Target, a DUF4259 domain-containing protein from Clostridiaceae: MGIWGIDIFEDDLALDIKDMFEELVESGESIESAVSIVLEDFEESLEDFDEGATVVLALCELAAEKGNITEDLKSELSRLSSNNEYWNYLREESEALYEARRGLLNKLIKRI

Starting minibinder, 66 residues: ESFLERRLLRRLRNIIRRYAKYGYTPREIRKAVAEEAKKFGIELTPEERRELEEMIEAKVAAFYAQ

Predicted starting complex, target first:
Amino acid sequence: MGIWGIDIFEDDLALDIKDMFEELVESGESIESAVSIVLEDFEESLEDFDEGATVVLALCELAAEKGNITEDLKSELSRLSSNNEYWNYLREESEALYEARRGLLNKLIKRI
Amino acid sequence: ESFLERRLLRRLRNIIRRYAKYGYTPREIRKAVAEEAKKFGIELTPEERRELEEMIEAKVAAFYAQ
Repeated sequence: MGIWGIDIFEDDLALDIKDMFEELVESGESIESAVSIVLEDFEESLEDFDEGATVVLALCELAAEKGNITEDLKSELSRLSSNNEYWNYLREESEALYEARRGLLNKLIKRI
Repeated sequence: ESFLERRLLRRLRNIIRRYAKYGYTPREIRKAVAEEAKKFGIELTPEERRELEEMIEAKVAAFYAQ
């Protein structure tokens, strides 16, 4: 994995998600509430064929670091895992990015 | 900057990413950014405007380089 954008947080959408999530949690929101608010604020990206994976993977990693992947995120992660069209598309665009994101997905699924 | 201002900026950056990804012009993107900022009722600082403009140019340029 290279230092130039293979890591999920080497993406400006994912960094915005991280900034918002961490700010909400630091302000006293529960993990579940923070996840819900972020999913709502980034709804357009969540529903995007390509950007949706970034939203789900970034939020799942952040929630897992806080100790719990919420039920909303488990549902979204399952949807992403089954989205064969997206994974085929990603592999065609970049084998390296595909391997990194598939590996992250597999890691996160073990946590739910 | 305030929490609400940071939330607005994150939304504006997302608009820029999405519009540039789908081939919208800088003019169209600026219009969408202005409309969203108006909903929040917040006037961006000159520095914030400059940063968003730089992002618009970079993302639009990246679209035409692919």

The site was an acidic, mostly helical surface. Target D12, D16, D19 and E23 lined one side, and D41, E44, D48, D50 and E51 the other, with hydrophobic L13, M20, L24 and F42 among them. The binder faced it with an arginine-rich first helix, plus K59 from its third helix.

All structures and outcomes here were computational predictions, with no experimental check. Each candidate was built on and compared with the template, meaning the best design so far, initially the starting sequence.

## Candidate 1: R7I+K21P

Predicted affinity following R7I+K21P was much lower. In the template, binder R7 formed a salt bridge with target D41, and K21 paired with target D48 and D50. The candidate could not be placed reliably. Both charges were gone, and proline tends to disrupt helices, but these possible causes could not be separated.

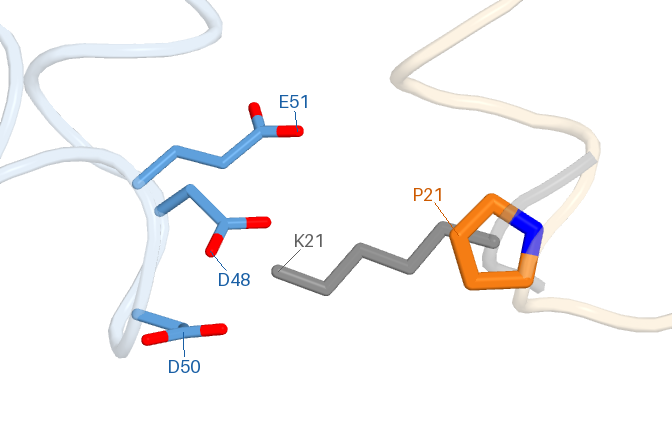
K21P overlaid on the template's pose near target D48, D50 and E51, with the old side chain gray, the new one orange and target residues blue. Throughout, dashed lines are the polar contacts of just the one model drawn; the text goes by what most predictions agree on, which may be fewer bonds.

## Candidate 2: F3Y

F3Y was a probable impairment to binding. Binder F3 had rested against target E23 and L24 near the start of the first helix. Tyrosine added only a hydroxyl, yet the model settled on no dependable binding position, leaving the loss unexplained.

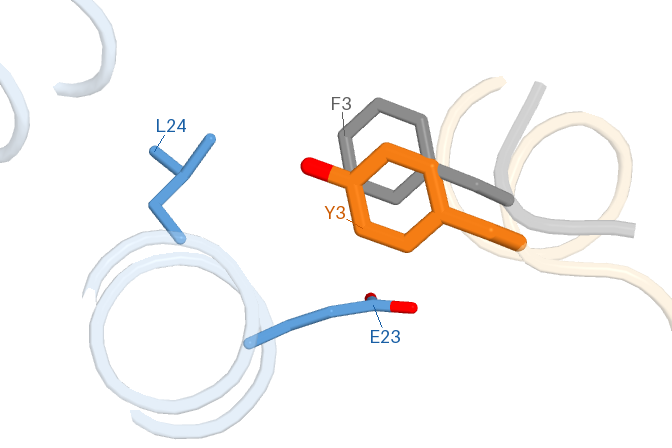
F3Y overlaid on the template's pose beside target E23 and L24.

## Candidate 3: R6H

Carrying R6H, the modelled complex appeared less stable than the template's. Binder R6 had lain against target E23 and formed a salt bridge with it. Histidine is shorter and usually uncharged, so it plausibly could not sustain that pairing, although the candidate's placement was too uncertain to tell.

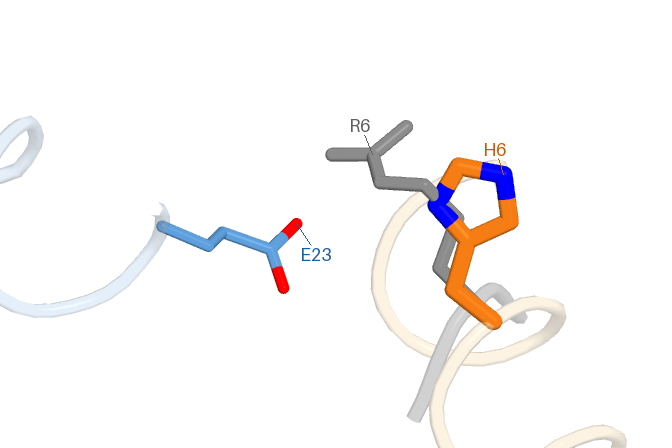
R6H near target E23.

## Candidate 4: K21R

K21R weakened predicted binding. It kept the positive charge that had paired with target D48 and D50, but no trustworthy pose emerged. Arginine's broad, flat tip may have fitted these acids less well than lysine's compact one.

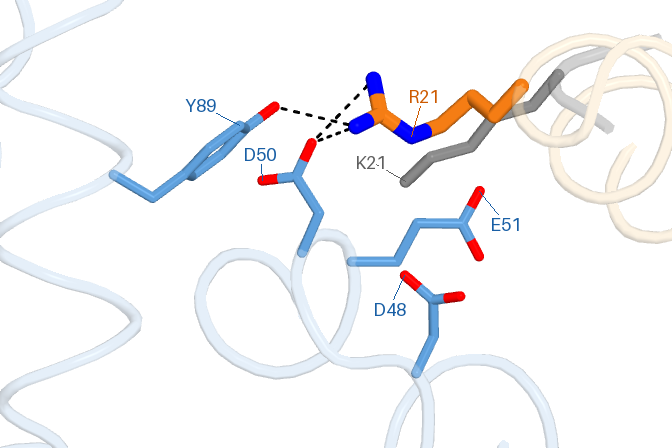
K21R with target D48, D50, E51 and Y89.

## Candidate 5: F3R+R6K

Predicted engagement of the target by the F3R+R6K variant waned sharply. The pair removed the ring lying on target E23 and L24 and shortened the side chain bridging to E23. The new contacts could not be resolved, but extra positive charge was evidently not enough, even on an acidic surface.

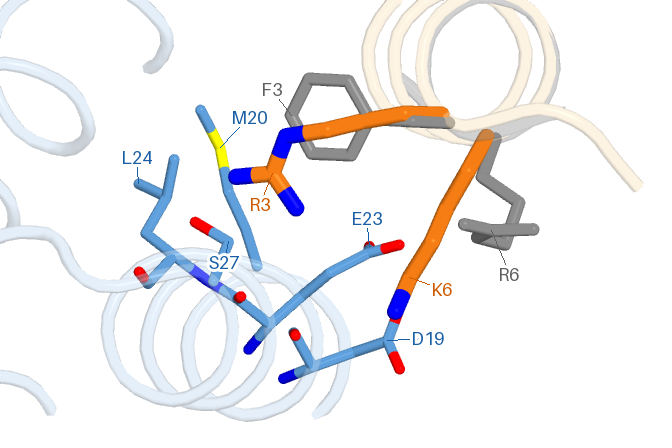
F3R+R6K overlaid on the template's pose near target D19, M20, E23, L24 and S27.

## Candidate 6: R17E

In comparison to the template, the binder carrying R17E showed a large loss of predicted affinity. Binder R17 had packed against target D12 and L13 while forming salt bridges with D12 and D16. The candidate had no well-defined pose. Reversing the charge probably turned two attractions into repulsions.

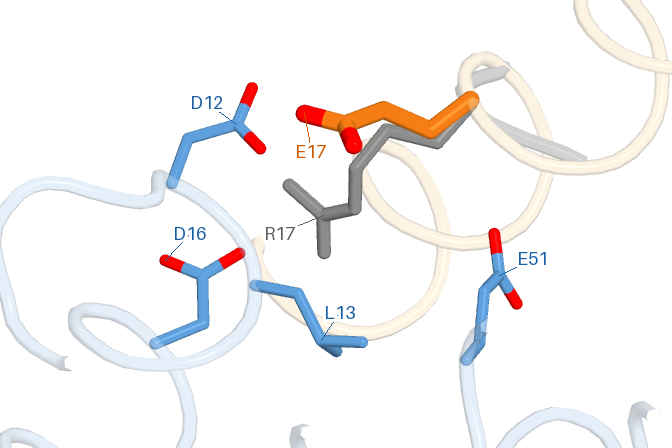
R17E overlaid on the template's pose with target D12, L13, D16 and E51.

## Candidate 7: R11Q

Predicted affinity following R11Q was much higher. Binder R11 had hydrogen-bonded to the backbone of target D41, whereas glutamine made no lasting contact.

Elsewhere, binder R6 switched its salt bridge from target E23 to D19, R13 packed against target D16, and R18 gained a salt bridge with target E44. Binder F3 lost its contact with target L24, and R7 its salt bridge with target D41. A shorter, neutral residue may have let the helix settle more favorably, though the contacts did not fully explain so large a gain. This candidate became the template.

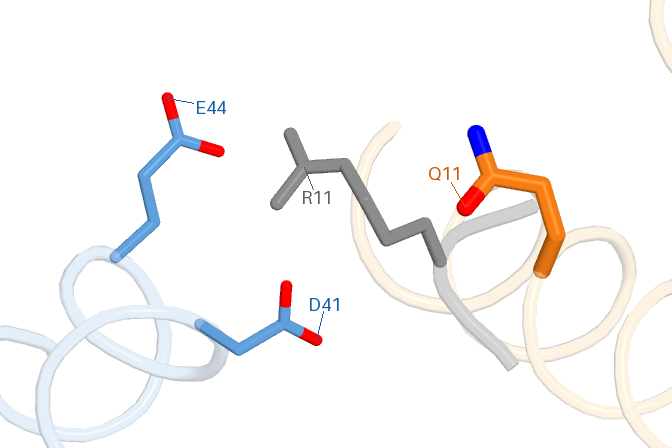
R11Q near target D41 and E44.

## Candidate 8: R10H+N14Y

R10H+N14Y was a probable major impairment to binding. Binder R10 had packed on target D16 and M20 and paired with D19 and E23, while N14 only grazed target F42. In a shifted pose, H10 lay against target M20, D41 and F42, and Y14 against target E44, D48 and E51, hydrogen-bonding to D48.

Binder R17 traded its salt bridges with target D12 and D16 for contacts with S45 and E51, and R6 let go of target D19. The new contacts apparently did not make up for those displaced.

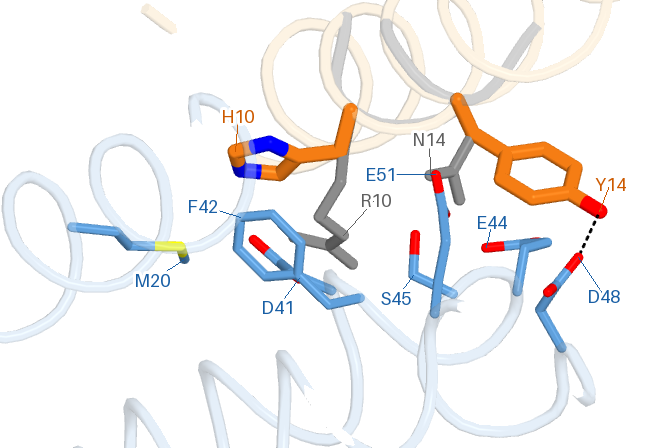
R10H+N14Y, with the old binder overlaid on the new pose, among target M20, D41, F42, E44, D48 and E51.

## Candidate 9: R10A+N14G

Carrying R10A+N14G, the modelled complex appeared far less stable than the template's, and its arrangement was uncertain. Alanine could hardly replace binder R10's packing on target D16 and M20 or its salt bridges. Glycine removed the side chain near target F42 and may also have loosened the helix. Either substitution could have been responsible.

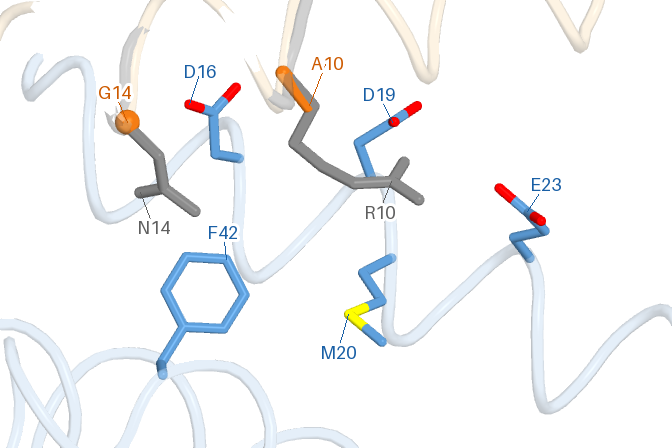
R10A+N14G overlaid on the template's pose with target D16, D19, M20, E23 and F42.

## Candidate 10: F3W+R18H

F3W+R18H weakened predicted binding. Binder F3 had packed on target E23, but the larger tryptophan only brushed it. Binder R18's packing and salt bridge with target E44 dwindled to a faint touch from histidine. Both positions lost contact, so neither could be singled out.

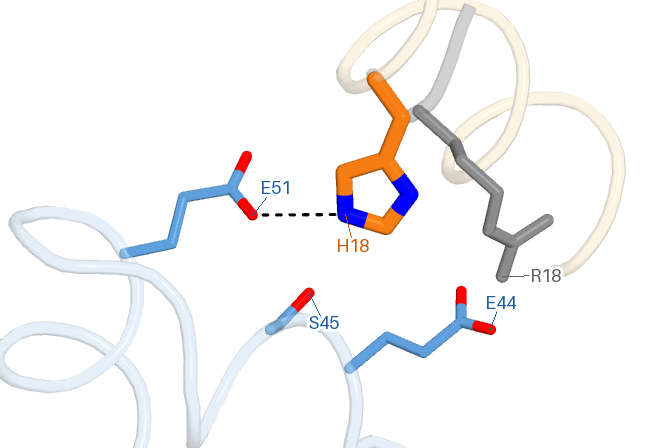
R18H near target E44, S45 and E51.

## Candidate 11: K59Y

Predicted engagement by the K59Y variant waned greatly. Binder K59 had reached from the third helix to form a salt bridge with target D12. Tyrosine could not supply that charge, and the candidate found no reliable position, suggesting that this support from outside the first helix mattered.

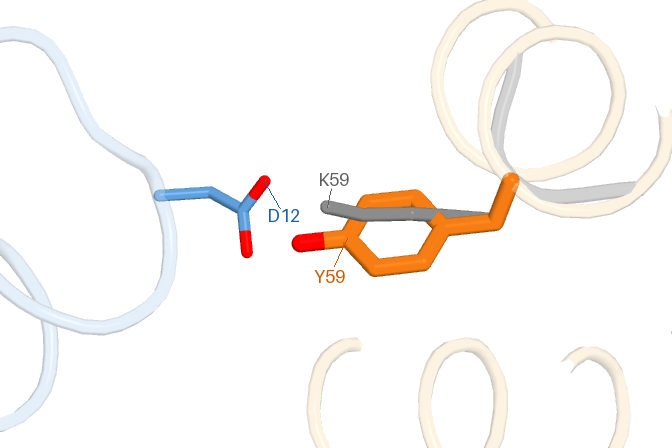
K59Y overlaid on the template's pose beside target D12.

## Candidate 12: R18M

In comparison to the template, the binder carrying R18M showed a large loss of predicted affinity. Methionine kept a long, flexible chain but could not reproduce binder R18's salt bridge with target E44. The pose was unresolved. Together with the earlier histidine, this suggested a need for charge here.

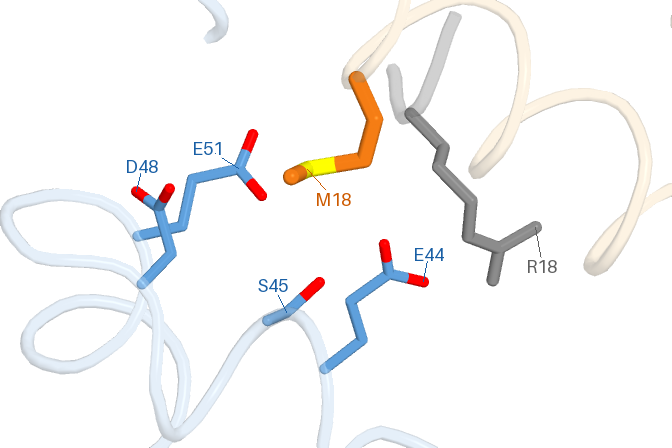
R18M with target E44, S45, D48 and E51.

## Candidate 13: N14Q

Predicted affinity following N14Q was higher. Binder N14 had scarcely reached target F42, whereas glutamine packed against it. One extra methylene probably closed the gap while preserving a polar tip suited to the surroundings. The gain came despite binder R18 losing its salt bridge with target E44. The template now carried R11Q+N14Q.

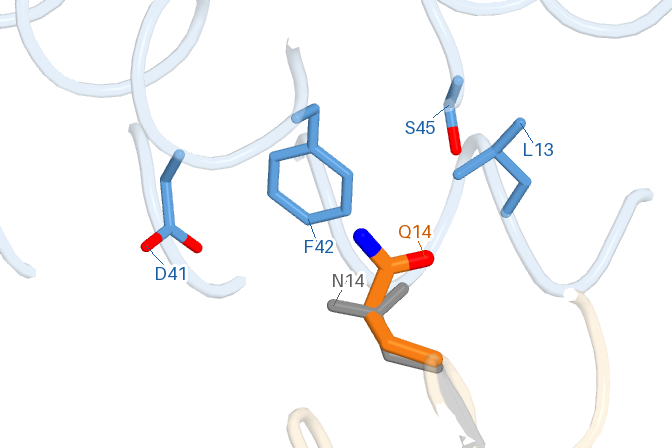
N14Q among target L13, D41, F42 and S45.

## Candidate 14: Q11K

Q11K was a probable impairment to binding. Where binder Q11 had no stable partner, lysine hydrogen-bonded to the backbone of target D41, as the original arginine had. Binder Q14 also bonded to that backbone, R7 regained its salt bridge with target D41, and R6 switched from target D19 back to E23.

Binder R10 lost packing on target D19, and K21 on target E51. The partial return to the starting arrangement may have been unfavorable despite the added bonds.

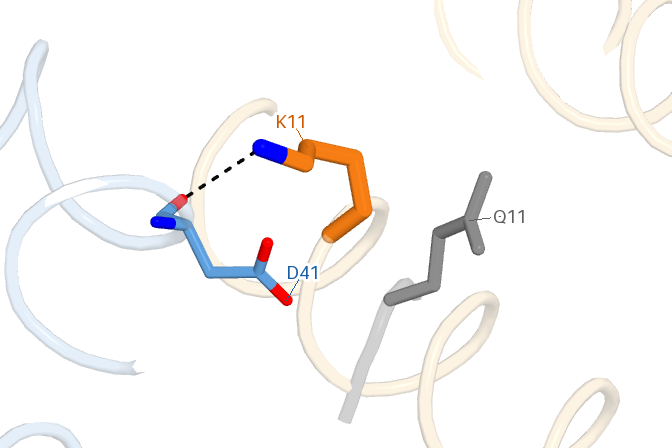
Q11K beside target D41.

## Candidate 15: R13K

Carrying R13K, the modelled complex appeared far less stable than the template's. Binder R13 had both packed against target D16 and formed a salt bridge with it. Lysine kept only the salt bridge, and neighboring binder R10 lost its packing on target D19. Arginine's flat guanidinium group probably supplied a fit that charge alone could not.

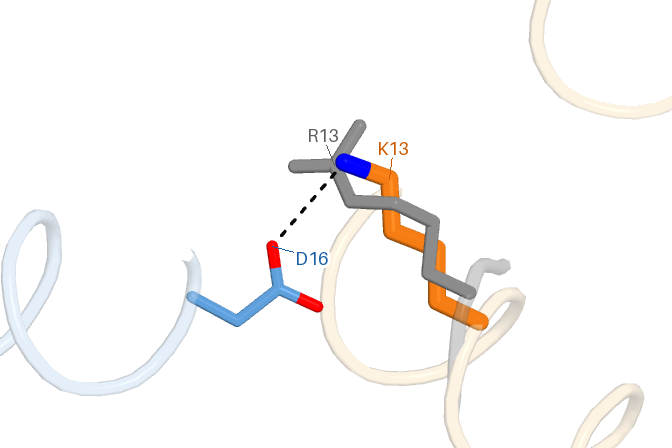
R13K beside target D16.

## Candidate 16: F3Y

F3Y left predicted binding essentially unchanged. Tyrosine retained the packing on target E23 and added a hydrogen bond to it, perhaps worth little in competition with water. The same substitution had hurt the starting design, where binder F3 also touched target L24, so its effect seemed to depend on context. The template kept phenylalanine.

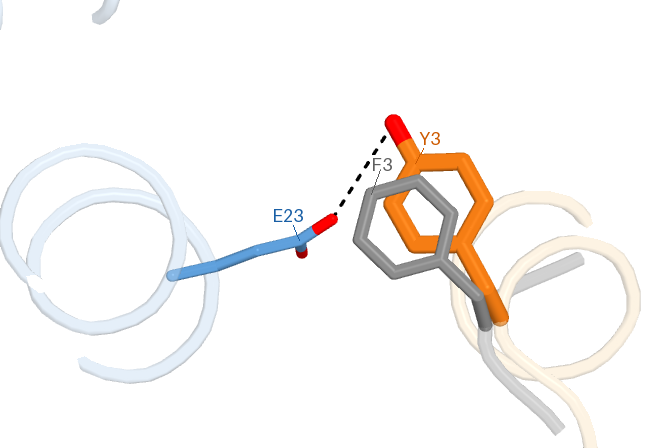
F3Y beside target E23.

## Candidate 17: R7L

Predicted engagement by the R7L variant waned. Binder R7 made only glancing contact with target E23 in this template, and leucine made no persistent contact. Binder R6 also lost its salt bridge with target D19. Even a loosely engaged arginine may have helped through longer-range attraction to the acidic surface.

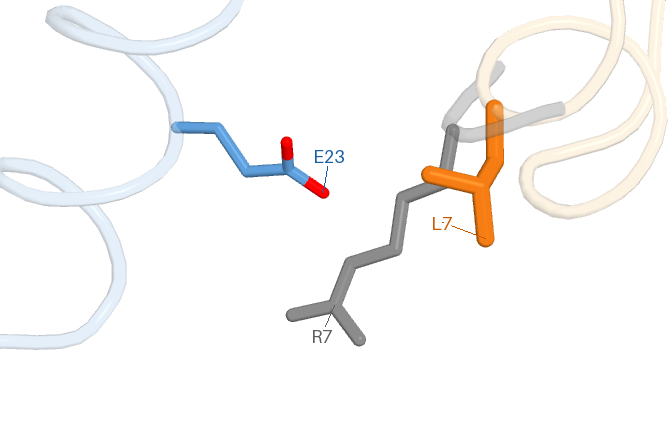
R7L near target E23.

## Candidate 18: R10W+Q11K

In comparison to the template, the binder carrying R10W+Q11K showed a gain in predicted affinity. Tryptophan gave up binder R10's salt bridges with target D19 and E23, kept its packing on D16, D19 and M20, and extended to F42. Binder K11 formed a salt bridge with target E44, where Q11 had no steady partner.

Binder F3 regained target L24, R7 paired with target D41, and R6 moved from target D19 to E23. Binder R18 lost a salt bridge to target E51, and K21 its packing there.

Q11K alone had impaired this same template, so tryptophan made the difference when lysine was present, probably by covering the hydrophobic patch at target M20 and F42. R10W was never tried alone. Both substitutions were kept.

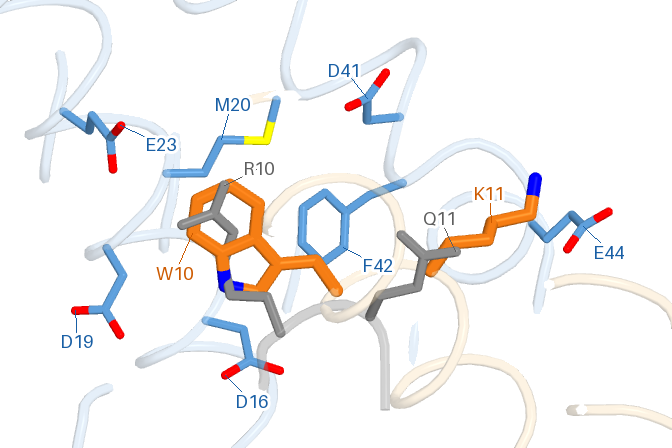
R10W+Q11K with target D16, D19, M20, E23, D41, F42 and E44.

## The resulting design

The best design overall was candidate 18, which differed from the start by R10W+R11K+N14Q. Its interface was confidently modelled, and its predicted binding was far stronger than the starting design's.

Final sequence: ESFLERRLLWKLRQIIRRYAKYGYTPREIRKAVAEEAKKFGIELTPEERRELEEMIEAKVAAFYAQ

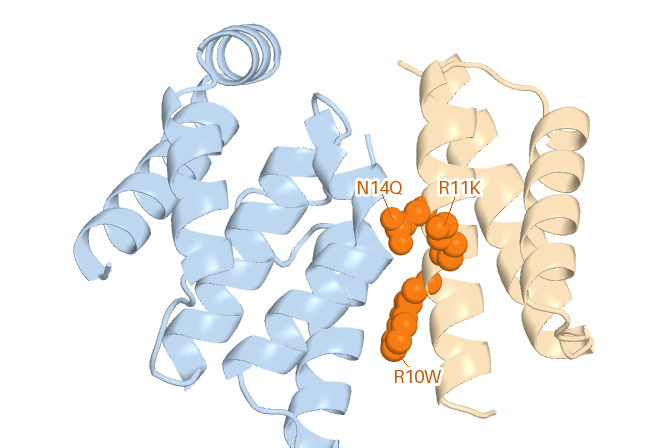
The whole final complex, with the target pale blue, the binder pale orange and side chains that differ from the start as orange spheres.

## What the target wanted

The predictions favored a helix with close central packing, surrounded by well-placed positive charges. At the center, binder W10 covered target M20 and F42. Binder Q14 also packed on F42, and in the final model it hydrogen-bonded to target S45 and the D41 backbone. Near the helix's start, phenylalanine suited binder position 3 against target E23 and L24, while tyrosine offered no advantage.

Around that center, the predictions favored arginine at binder position 13 for target D16, at 17 for D12 and D16, and at 18 for E44. Binder R6 and R7 paired with target E23 and D41. Lysine suited binder positions 21 and 59, facing target D48 and D12. Binder Y22 hydrogen-bonded to target D48 but was never varied. Position 11 depended on its neighbor: glutamine did best alongside R10, while lysine featured in the improved pair with W10.

The predictions disfavored reversing the charge at binder position 17, removing it at 6, 7, 18 or 59, and treating lysine and arginine as interchangeable at 13 or 21. Paired substitutions that shrank positions 10 and 14, or introduced proline into the first helix, also fared poorly. Added hydrogen bonds or salt bridges did not by themselves ensure stronger predicted binding.